A phenylalanine flanked by two glutamates stands out on the largely acidic surface where this antibody Fv is modelled. The target is a bacterial aminoglycoside phosphotransferase domain-containing protein.

Target: MASYVLLLKEFENDESVIYKFGPNENVMGKIELNKITRKFSELEGIPDPSIPSKFYFDRAAQRLAVCLVREGGIFPERTAFES

Starting Fv: VH: EVQLVESGGGLVKPGGSLRLSCAASGFTVDDQTMHWVRQTPEKRLEWVATILRGSDIGYFPDSVKGRFTISRDNAKNSLYLQMNSLRAEDTAVYYCARDPFDWRTEILHIIDVWGQGTTVTVSS VL: DIVMTQTPLSLSVTPGQPASISCKSSQRLSENSSYILLNWYLQKPGQSPQLLIYYASNRYSGVPDRFSGSGSGTDFTLKISRVEAEDVGVYYCMQDLRHPRTFGGGTKVEIK

This is the structural model for those sequences.
């Protein structure tokens, strides 16, 4: 089963990064990654009750974990989780 | 009411050590990122330590790295700064400061509450 | 390290007159993110610092609307539209984009 989670960077400094995440640009929640503790926080759920926010949050977190640990801590303005 | 009260400042000789305390009330210290910020006699403000919310992980600028450590005691709801190998340039008023995590308002990376400060003087 | 340069170092203001404080950073604080991590603090005589403005232009809770912040990139300004006696003290800008976090050198505001 293919899945797609769009991530758009909203905020970054040396401690943390925040992305909007969701199925498309019009329906997005917000995820924070603390780059030092490596903890993820869901700042906002996806604002559509028919969409499983946890499913999208978990995939967004996986993509950001790859940015942190495999891509040298480089966080793109736009990226996606694709399976 | 949110309050931060520092203590433990004093006069110490170069090379000495001092431990500062910060008693927090009105919030749980482990839930928030906390900082130590110092103010020199010339009135410059300098960040000197951070301990990250929900962790024991602290970090420091190069000027104090390896000499200072930061910790908290959740049972006492208190924050500590251990200062070793003190130098004259460490002379300052030391403030404990709160960096709240408020996901609803999306306000991050601010310092919203400062303590009253405690004075450290390093002089021979 | 990002150097934060404030001008003037001090100013003396007649009550009711405007004041303007400049803060310049040695590096841009508005990169590809939507937040500008530039904050303003006031330290009144005998007190600890207090937050006035966050993210360059947002007034913190309880801060009077005579205070305003503006700017982007490397150039930032704090304005007081009508200075009151309670506004005396030292104003500091601060950046939290890059470690180490750094403050401006301060601007002392006095009533003449």
């Amino acid at each position: 089963m293919a899945s797609y989670v769009l991530l758009l960077k909203e905020f970054e400094n040396d401690e943390s990064v925040i992305y909007k995440f969701g199925p498309n640009e019009n329906v997005m929640g917000k995820i924070e990654l603390n780059k030092i503790t490596r903890k993820f926080s869901e700042l906002e759920g996806i604002p559509d009750p028919s969409i499983p926010s946890k499913f999208y949050f978990d995939r967004a977190a996986q993509r950001l974990a790859v940015c942190l640990v495999r891509e040298g801590g480089i966080f793109p303005e736009r990226t996606a989780f694709e399976s | 009411e949110v309050q931060l009260v520092e203590s433990g400042g004093g006069l110490v000789k170069p090379g000495g050590s001092l431990r500062l305390s910060c008693a927090a009330s009105g919030f749980t210290v482990d839930d928030q990122t906390m900082h130590w910020v110092r103010q020199t006699p010339e009135k410059r403000l300098e960040w000197v330590a951070t301990i990250l919310r929900g962790s024991d992980i602290g970090y420091f600028p190069d000027s104090v790295k390896g000499r200072f450590t930061i910790s908290r005691d959740n049972a006492k709801n208190s924050l500590y700064l251990q200062m070793n190998s003190l130098r004259a340039e460490d002379t300052a008023v030391y403030y404990c400061a709160r960096d709240p995590f408020d996901w609803r308002t999306e306000i991050l990376h601010i310092i919203d509450v400062w303590g009253q400060g405690t004075t450290v003087t390093v002089s021979s | 390290d990002i150097v934060m340069t404030q001008t003037p170092l001090s100013l003396s203001v007649t009550p009711g007159q405007p004041a303007s404080i400049s803060c310049k950073s040695s590096q841009r604080l508005s990169e590809n993110s939507s937040y500008i991590l530039l904050n303003w603090y006031l330290q009144k005589p005998g007190q600890s610092p207090q937050l006035l403005i966050y993210y360059a232009s947002n007034r913190y809770s309880g801060v009077p609307d005579r205070f305003s912040g503006s700017g982007s990139g490397t150039d930032f300004t704090l304005k007081i539209s009508r200075v009151e006696a309670e506004d005396v003290g030292v104003y500091y800008c601060m950046q939290d984009l890059r470690h180490p976090r750094t403050f401006g050198g301060g601007t002392k505001v006095e009533i003449k």

All structures are predicted, and each mutation's effect is inferred from the computed interface rather than measured. Numbering runs sequentially along each chain, without an antibody scheme.

## Mutant 1

Threonine goes in place of heavy-chain Ile57, which rests against target Thr37. The modelled interaction gets far weaker than the starting design's, and no reliable pose emerges. The smaller, more polar side chain may cover Thr37 poorly.

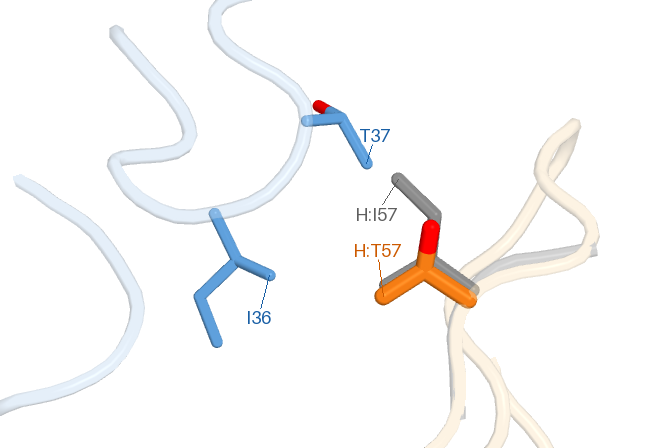
Heavy-chain Ile57 (gray) to threonine (orange), overlaid on the earlier pose, with target Ile36 and Thr37 (blue). Each close-up shows one of several predicted models, with close polar atoms joined by dashes; a bond that most other predictions lack is treated as absent in the text.

## Mutant 2

Tyrosine goes in place of heavy-chain Trp103, which contacts target Leu43, and isoleucine in place of light-chain His99, which contacts target Asp14 and Glu15. The pair is predicted to boost binding and becomes the current lead. Tyrosine still meets Leu43, while isoleucine loses Glu15 but keeps the packing and backbone hydrogen bond with Asp14. Heavy-chain Tyr59 gains packing against Glu15. These small shifts do not clearly explain the gain.

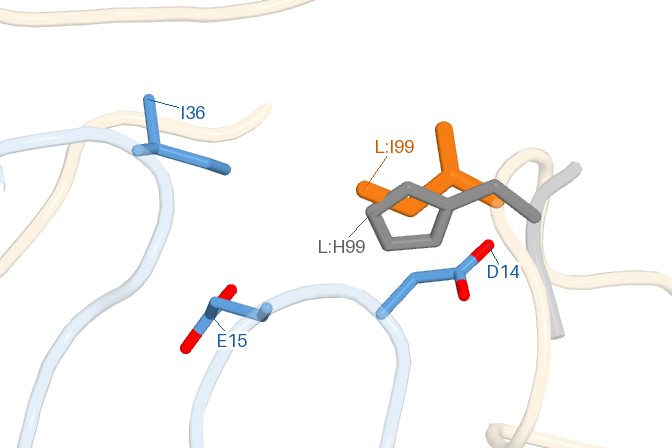
Light-chain His99 to isoleucine, with target Asp14, Glu15 and Ile36.

## Mutant 3

Isoleucine stands in place of heavy-chain His109, which touches target Phe11 and Glu15 and hydrogen-bonds to Ser16, and glutamine in place of light-chain Asn32, which grazes target Lys9 and Glu77. Predicted binding diminishes sharply, leaving no dependable pose. Losing the histidine's hydrogen bond is one plausible cause.

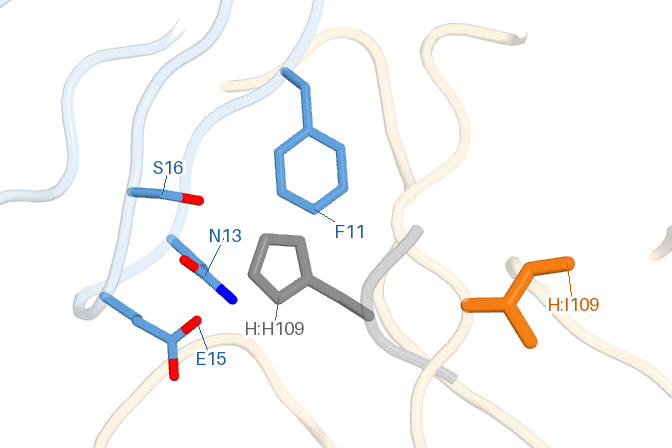
Heavy-chain His109 to isoleucine, overlaid on the earlier pose, with target Phe11, Glu15 and Ser16.

## Mutant 4

Leucine goes in place of light-chain Arg98, the salt-bridge partner of target Asp14. The modelled interaction gets much weaker. The Fv has no convincing placement, probably because leucine cannot pair with the carboxylate.

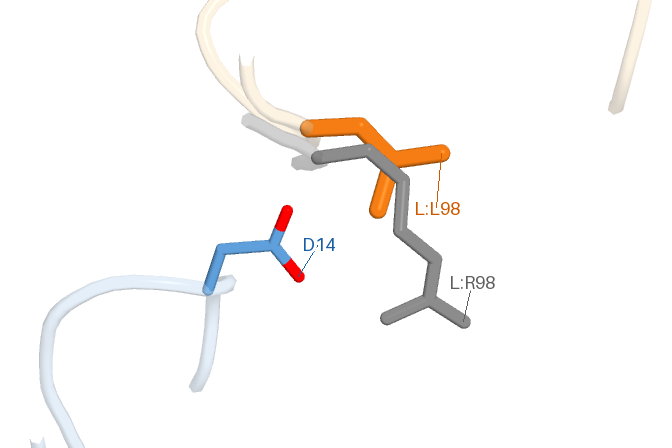
Light-chain Arg98 to leucine, with target Asp14.

## Mutant 5

The heavy chain takes aspartate in place of Phe101, which lies against target Leu43, and phenylalanine in place of His109, the partner of target Ser16. This is predicted to diminish binding greatly, and the pose is uncertain. A charge beside leucine and a ring lacking hydrogen-bonding atoms could each contribute.

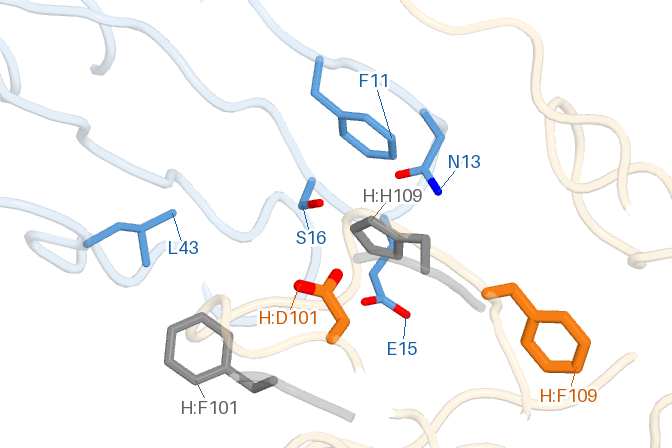
Heavy-chain Phe101 to aspartate and His109 to phenylalanine, overlaid on the earlier pose, with target Phe11, Ser16 and Leu43.

## Mutant 6

Histidine goes in place of heavy-chain Thr50, which brushes target Glu15, and methionine in place of heavy-chain Tyr103, beside target Leu43. The modelled interaction becomes far weaker, with no trustworthy structure. Histidine may crowd the interface, though the two effects cannot be separated.

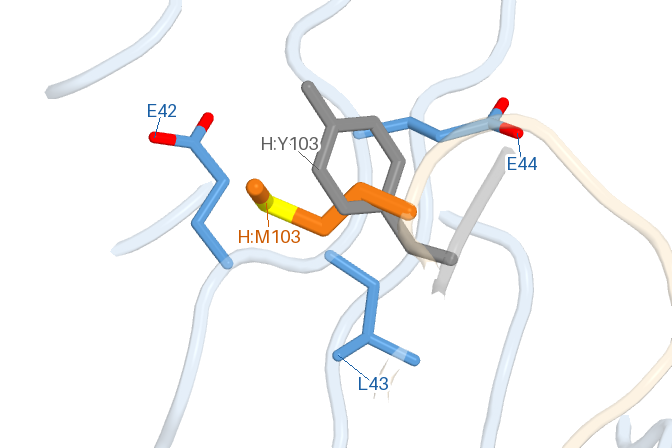
Heavy-chain Tyr103 to methionine, with target Glu42, Leu43 and Glu44.

## Mutant 7

Proline stands in place of heavy-chain Tyr59, which hydrogen-bonds to target Glu15 and touches Ile36, and valine in place of light-chain Ile99, beside target Asp14. Predicted binding diminishes steeply, and the contacts are unresolved. Proline seems the likelier cause, since it removes the phenol group and constrains the backbone.

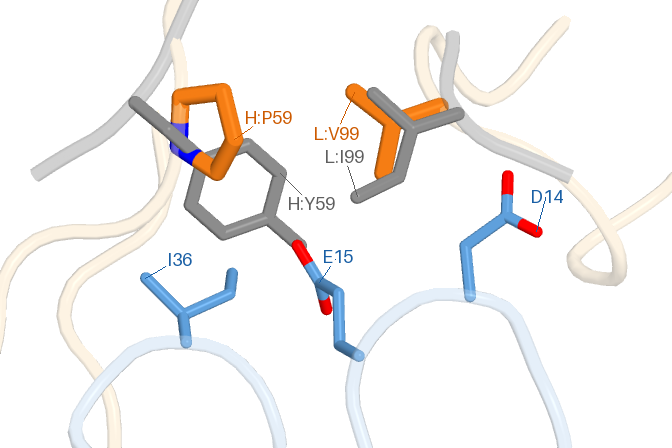
Heavy-chain Tyr59 to proline and light-chain Ile99 to valine, with target Asp14, Glu15 and Ile36.

## Mutant 8

Serine goes in place of light-chain Arg98, which lies along target Asp14 and pairs with its charge. The modelled interaction gets far weaker, without a credible pose. Polarity alone apparently cannot replace arginine's reach and charge.

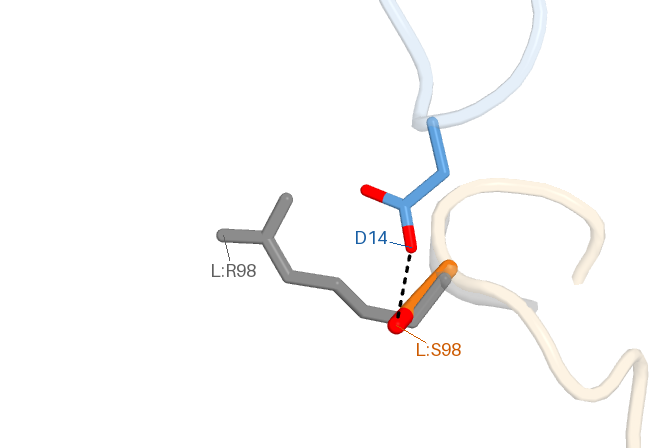
Light-chain Arg98 to serine, with target Asp14.

## Mutant 9

Threonines go in place of heavy-chain Tyr103, against target Leu43, and heavy-chain Glu106, which salt-bridges target Lys30 but sits near target Glu10 and Glu44. The modelled interaction gets stronger, making this the current lead. Both threonines only skim the target, and heavy-chain His109 gains contact with target Asn13. Relief of charge repulsion may outweigh the lost salt bridge, but neither mutation is tested alone.

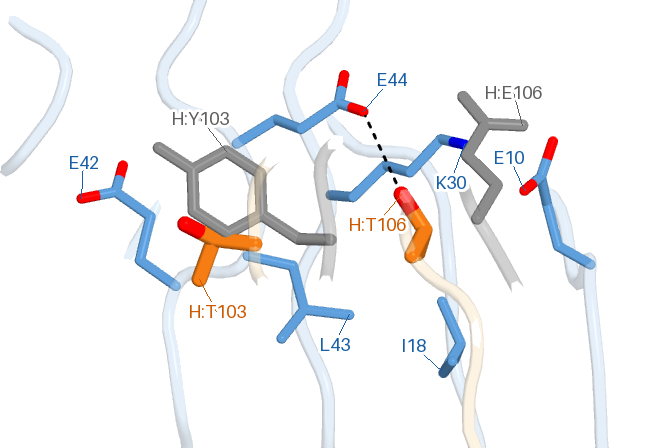
Heavy-chain Tyr103 and Glu106 to threonine, with target Glu10, Lys30, Leu43 and Glu44.

## Mutant 10

The light chain takes leucine in place of Tyr35, which hydrogen-bonds to target Glu10 and touches Phe11, and tyrosine in place of Arg101, which salt-bridges target Glu15. Predicted binding diminishes greatly. No reliable complex emerges, perhaps because two target carboxylates lose partners together.

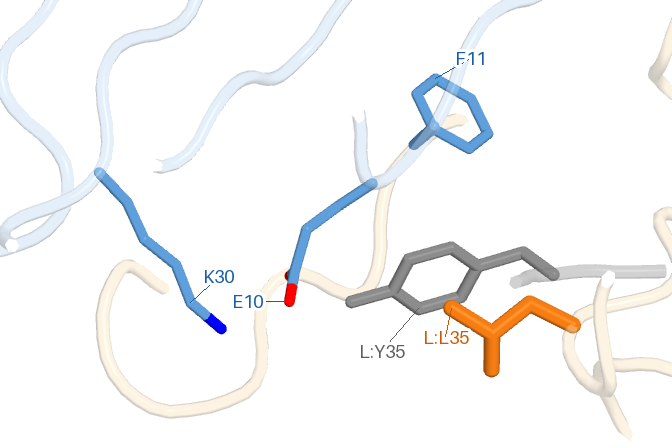
Light-chain Tyr35 to leucine, overlaid on the earlier pose, with target Glu10, Phe11 and Lys30.

## Mutant 11

Valine goes in place of light-chain Leu37, against target Phe11 and Asn13, and glutamate in place of light-chain Arg98, paired with target Asp14. The modelled interaction is much weaker and its geometry uncertain. Glutamate probably repels Asp14, and valine may fall short of Phe11.

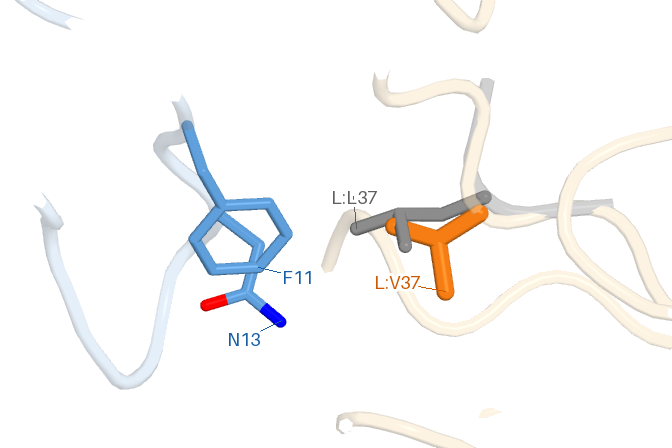
Light-chain Leu37 to valine, overlaid on the earlier pose, with target Phe11 and Asn13.

## Mutant 12

Serine stands in place of heavy-chain Thr33, which has no consistent target contact. Predicted binding is essentially unchanged, and the current lead stays. Serine makes no lasting contact either, so the missing methyl group seems to matter little.

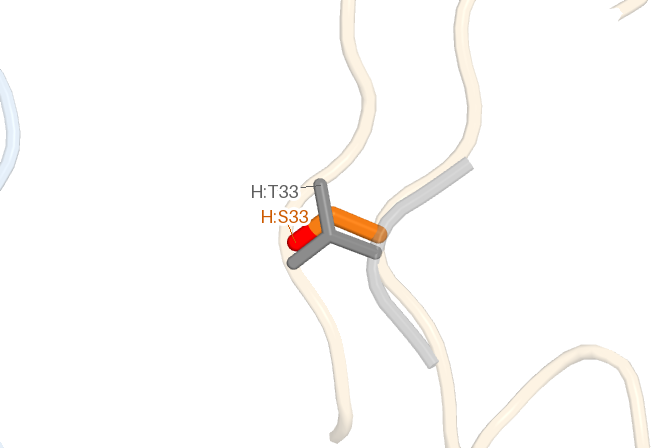
Heavy-chain Thr33 to serine, with no target residue near enough to draw.

## Mutant 13

Phenylalanine goes in place of light-chain Tyr35, which touches target Glu10 and Phe11 and hydrogen-bonds to the former. This is predicted to diminish binding. The ring keeps both packing contacts but loses the bond, suggesting that the hydroxyl contributes.

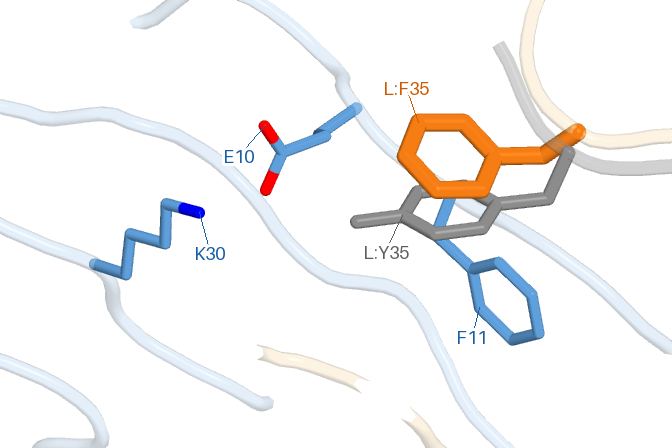
Light-chain Tyr35 to phenylalanine, with target Glu10, Phe11 and Lys30.

## Mutant 14

Histidine goes in place of light-chain Leu97, which touches target Asn13 and bonds backbone to backbone with Asp14, and glutamate in place of light-chain Arg98, that aspartate's charge partner. The modelled interaction gets far weaker, with no dependable pose. Repulsion is again plausible, while histidine's share is unknown.

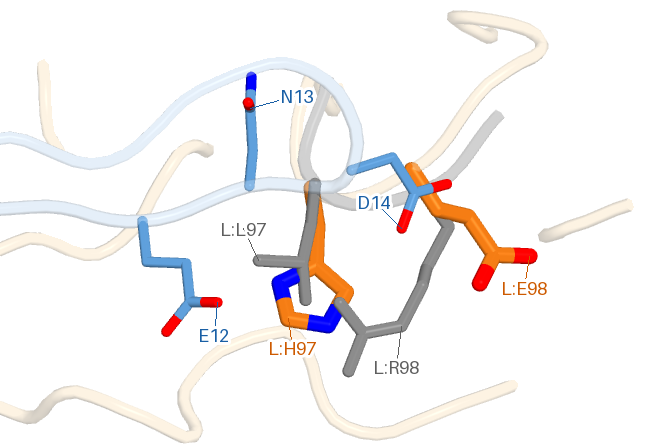
Light-chain Leu97 to histidine and Arg98 to glutamate, with target Glu12, Asn13 and Asp14.

## Mutant 15

Asparagine stands in place of heavy-chain His109, which contacts target Phe11, Asn13, Glu15 and Ser16, and lysine in place of light-chain Arg98, paired with target Asp14. Predicted binding diminishes sharply. Lysine preserves the salt bridge, whereas asparagine hardly reaches its neighbours and lacks the Ser16 bond, so losing histidine is the likelier cause.

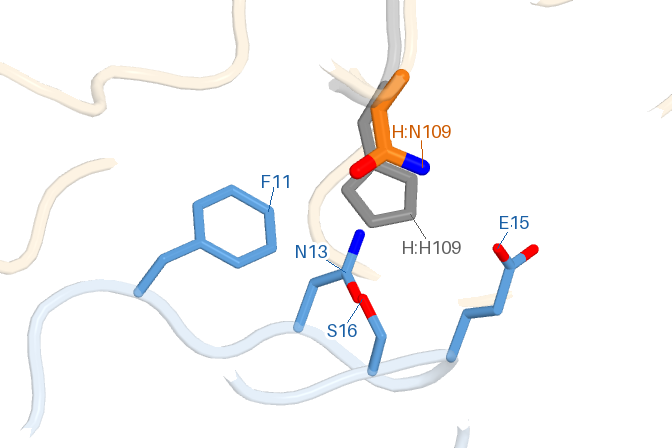
Heavy-chain His109 to asparagine, with target Phe11, Asn13, Glu15 and Ser16.

## Mutant 16

Tyrosine goes in place of heavy-chain Leu108, which rests on target Ile18. The mutation is predicted to boost binding and joins the current lead. Tyrosine keeps Ile18, adds packing against target Glu10 and Phe11, and hydrogen-bonds to Glu10 and Lys30. A ring with a polar tip seems to suit this hydrophobic patch rimmed by charges.

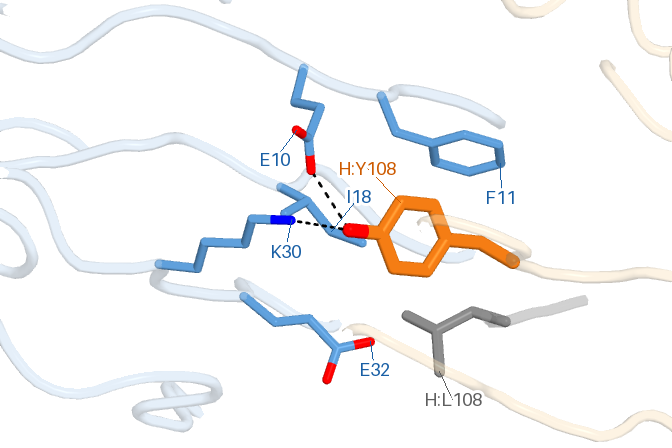
Heavy-chain Leu108 to tyrosine, with target Glu10, Phe11, Ile18 and Lys30.

## Mutant 17

Glutamine goes in place of heavy-chain Arg53, which salt-bridges target Glu32, and tyrosine in place of light-chain Leu37, against target Phe11. The modelled interaction gets much weaker. Tyrosine touches target Phe11 and Asn13 and hydrogen-bonds to the Glu12 backbone, but glutamine only grazes Glu32, and heavy-chain Leu52 changes partners. The lost salt bridge or the shifted packing may be responsible.

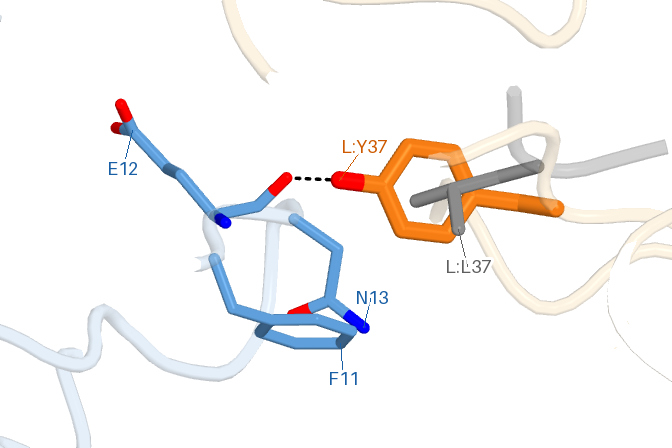
Light-chain Leu37 to tyrosine, with target Phe11, Glu12 and Asn13.

## What the predictions favor

Mutant 16 is the best design overall: VH: EVQLVESGGGLVKPGGSLRLSCAASGFTVDDQTMHWVRQTPEKRLEWVATILRGSDIGYFPDSVKGRFTISRDNAKNSLYLQMNSLRAEDTAVYYCARDPFDTRTTIYHIIDVWGQGTTVTVSS VL: DIVMTQTPLSLSVTPGQPASISCKSSQRLSENSSYILLNWYLQKPGQSPQLLIYYASNRYSGVPDRFSGSGSGTDFTLKISRVEAEDVGVYYCMQDLRIPRTFGGGTKVEIK

It carries heavy-chain Thr103, Thr106 and Tyr108 and light-chain Ile99. Its modelled interaction is far stronger than the starting design's, although confidence in the interface is moderate.

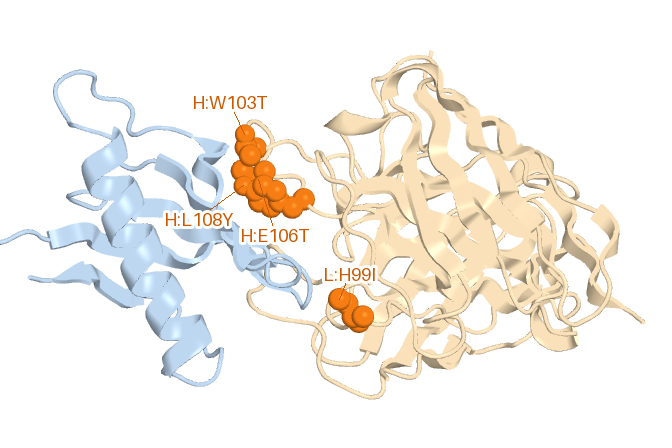
The final complex, with the target pale blue, the Fv pale orange and side chains that differ from the start as orange spheres.

The predictions favor positive partners for the target's acids: light-chain Arg98 for Asp14 and, on less direct evidence, light-chain Arg101 for Glu15 and heavy-chain Arg53 for Glu32. Around target Phe11 they favor rings that can also hydrogen-bond, namely heavy-chain Tyr108 and His109 and light-chain Tyr35, though the last shows only packing in the final model. Heavy-chain Ile57, Tyr59 and Phe101 supply bulky contacts with target Thr37, Ile36 and Leu43, while the backbone of light-chain residues 96, 97 and 99 holds target Asn13 and Asp14.

Small neutral side chains suffice at heavy-chain positions 103 and 106. The changes to avoid are those that set an acid beside the target's carboxylates, remove the interface arginines, shrink heavy-chain Ile57 to a polar residue, or strip hydrogen-bonding groups from the rings around target Phe11.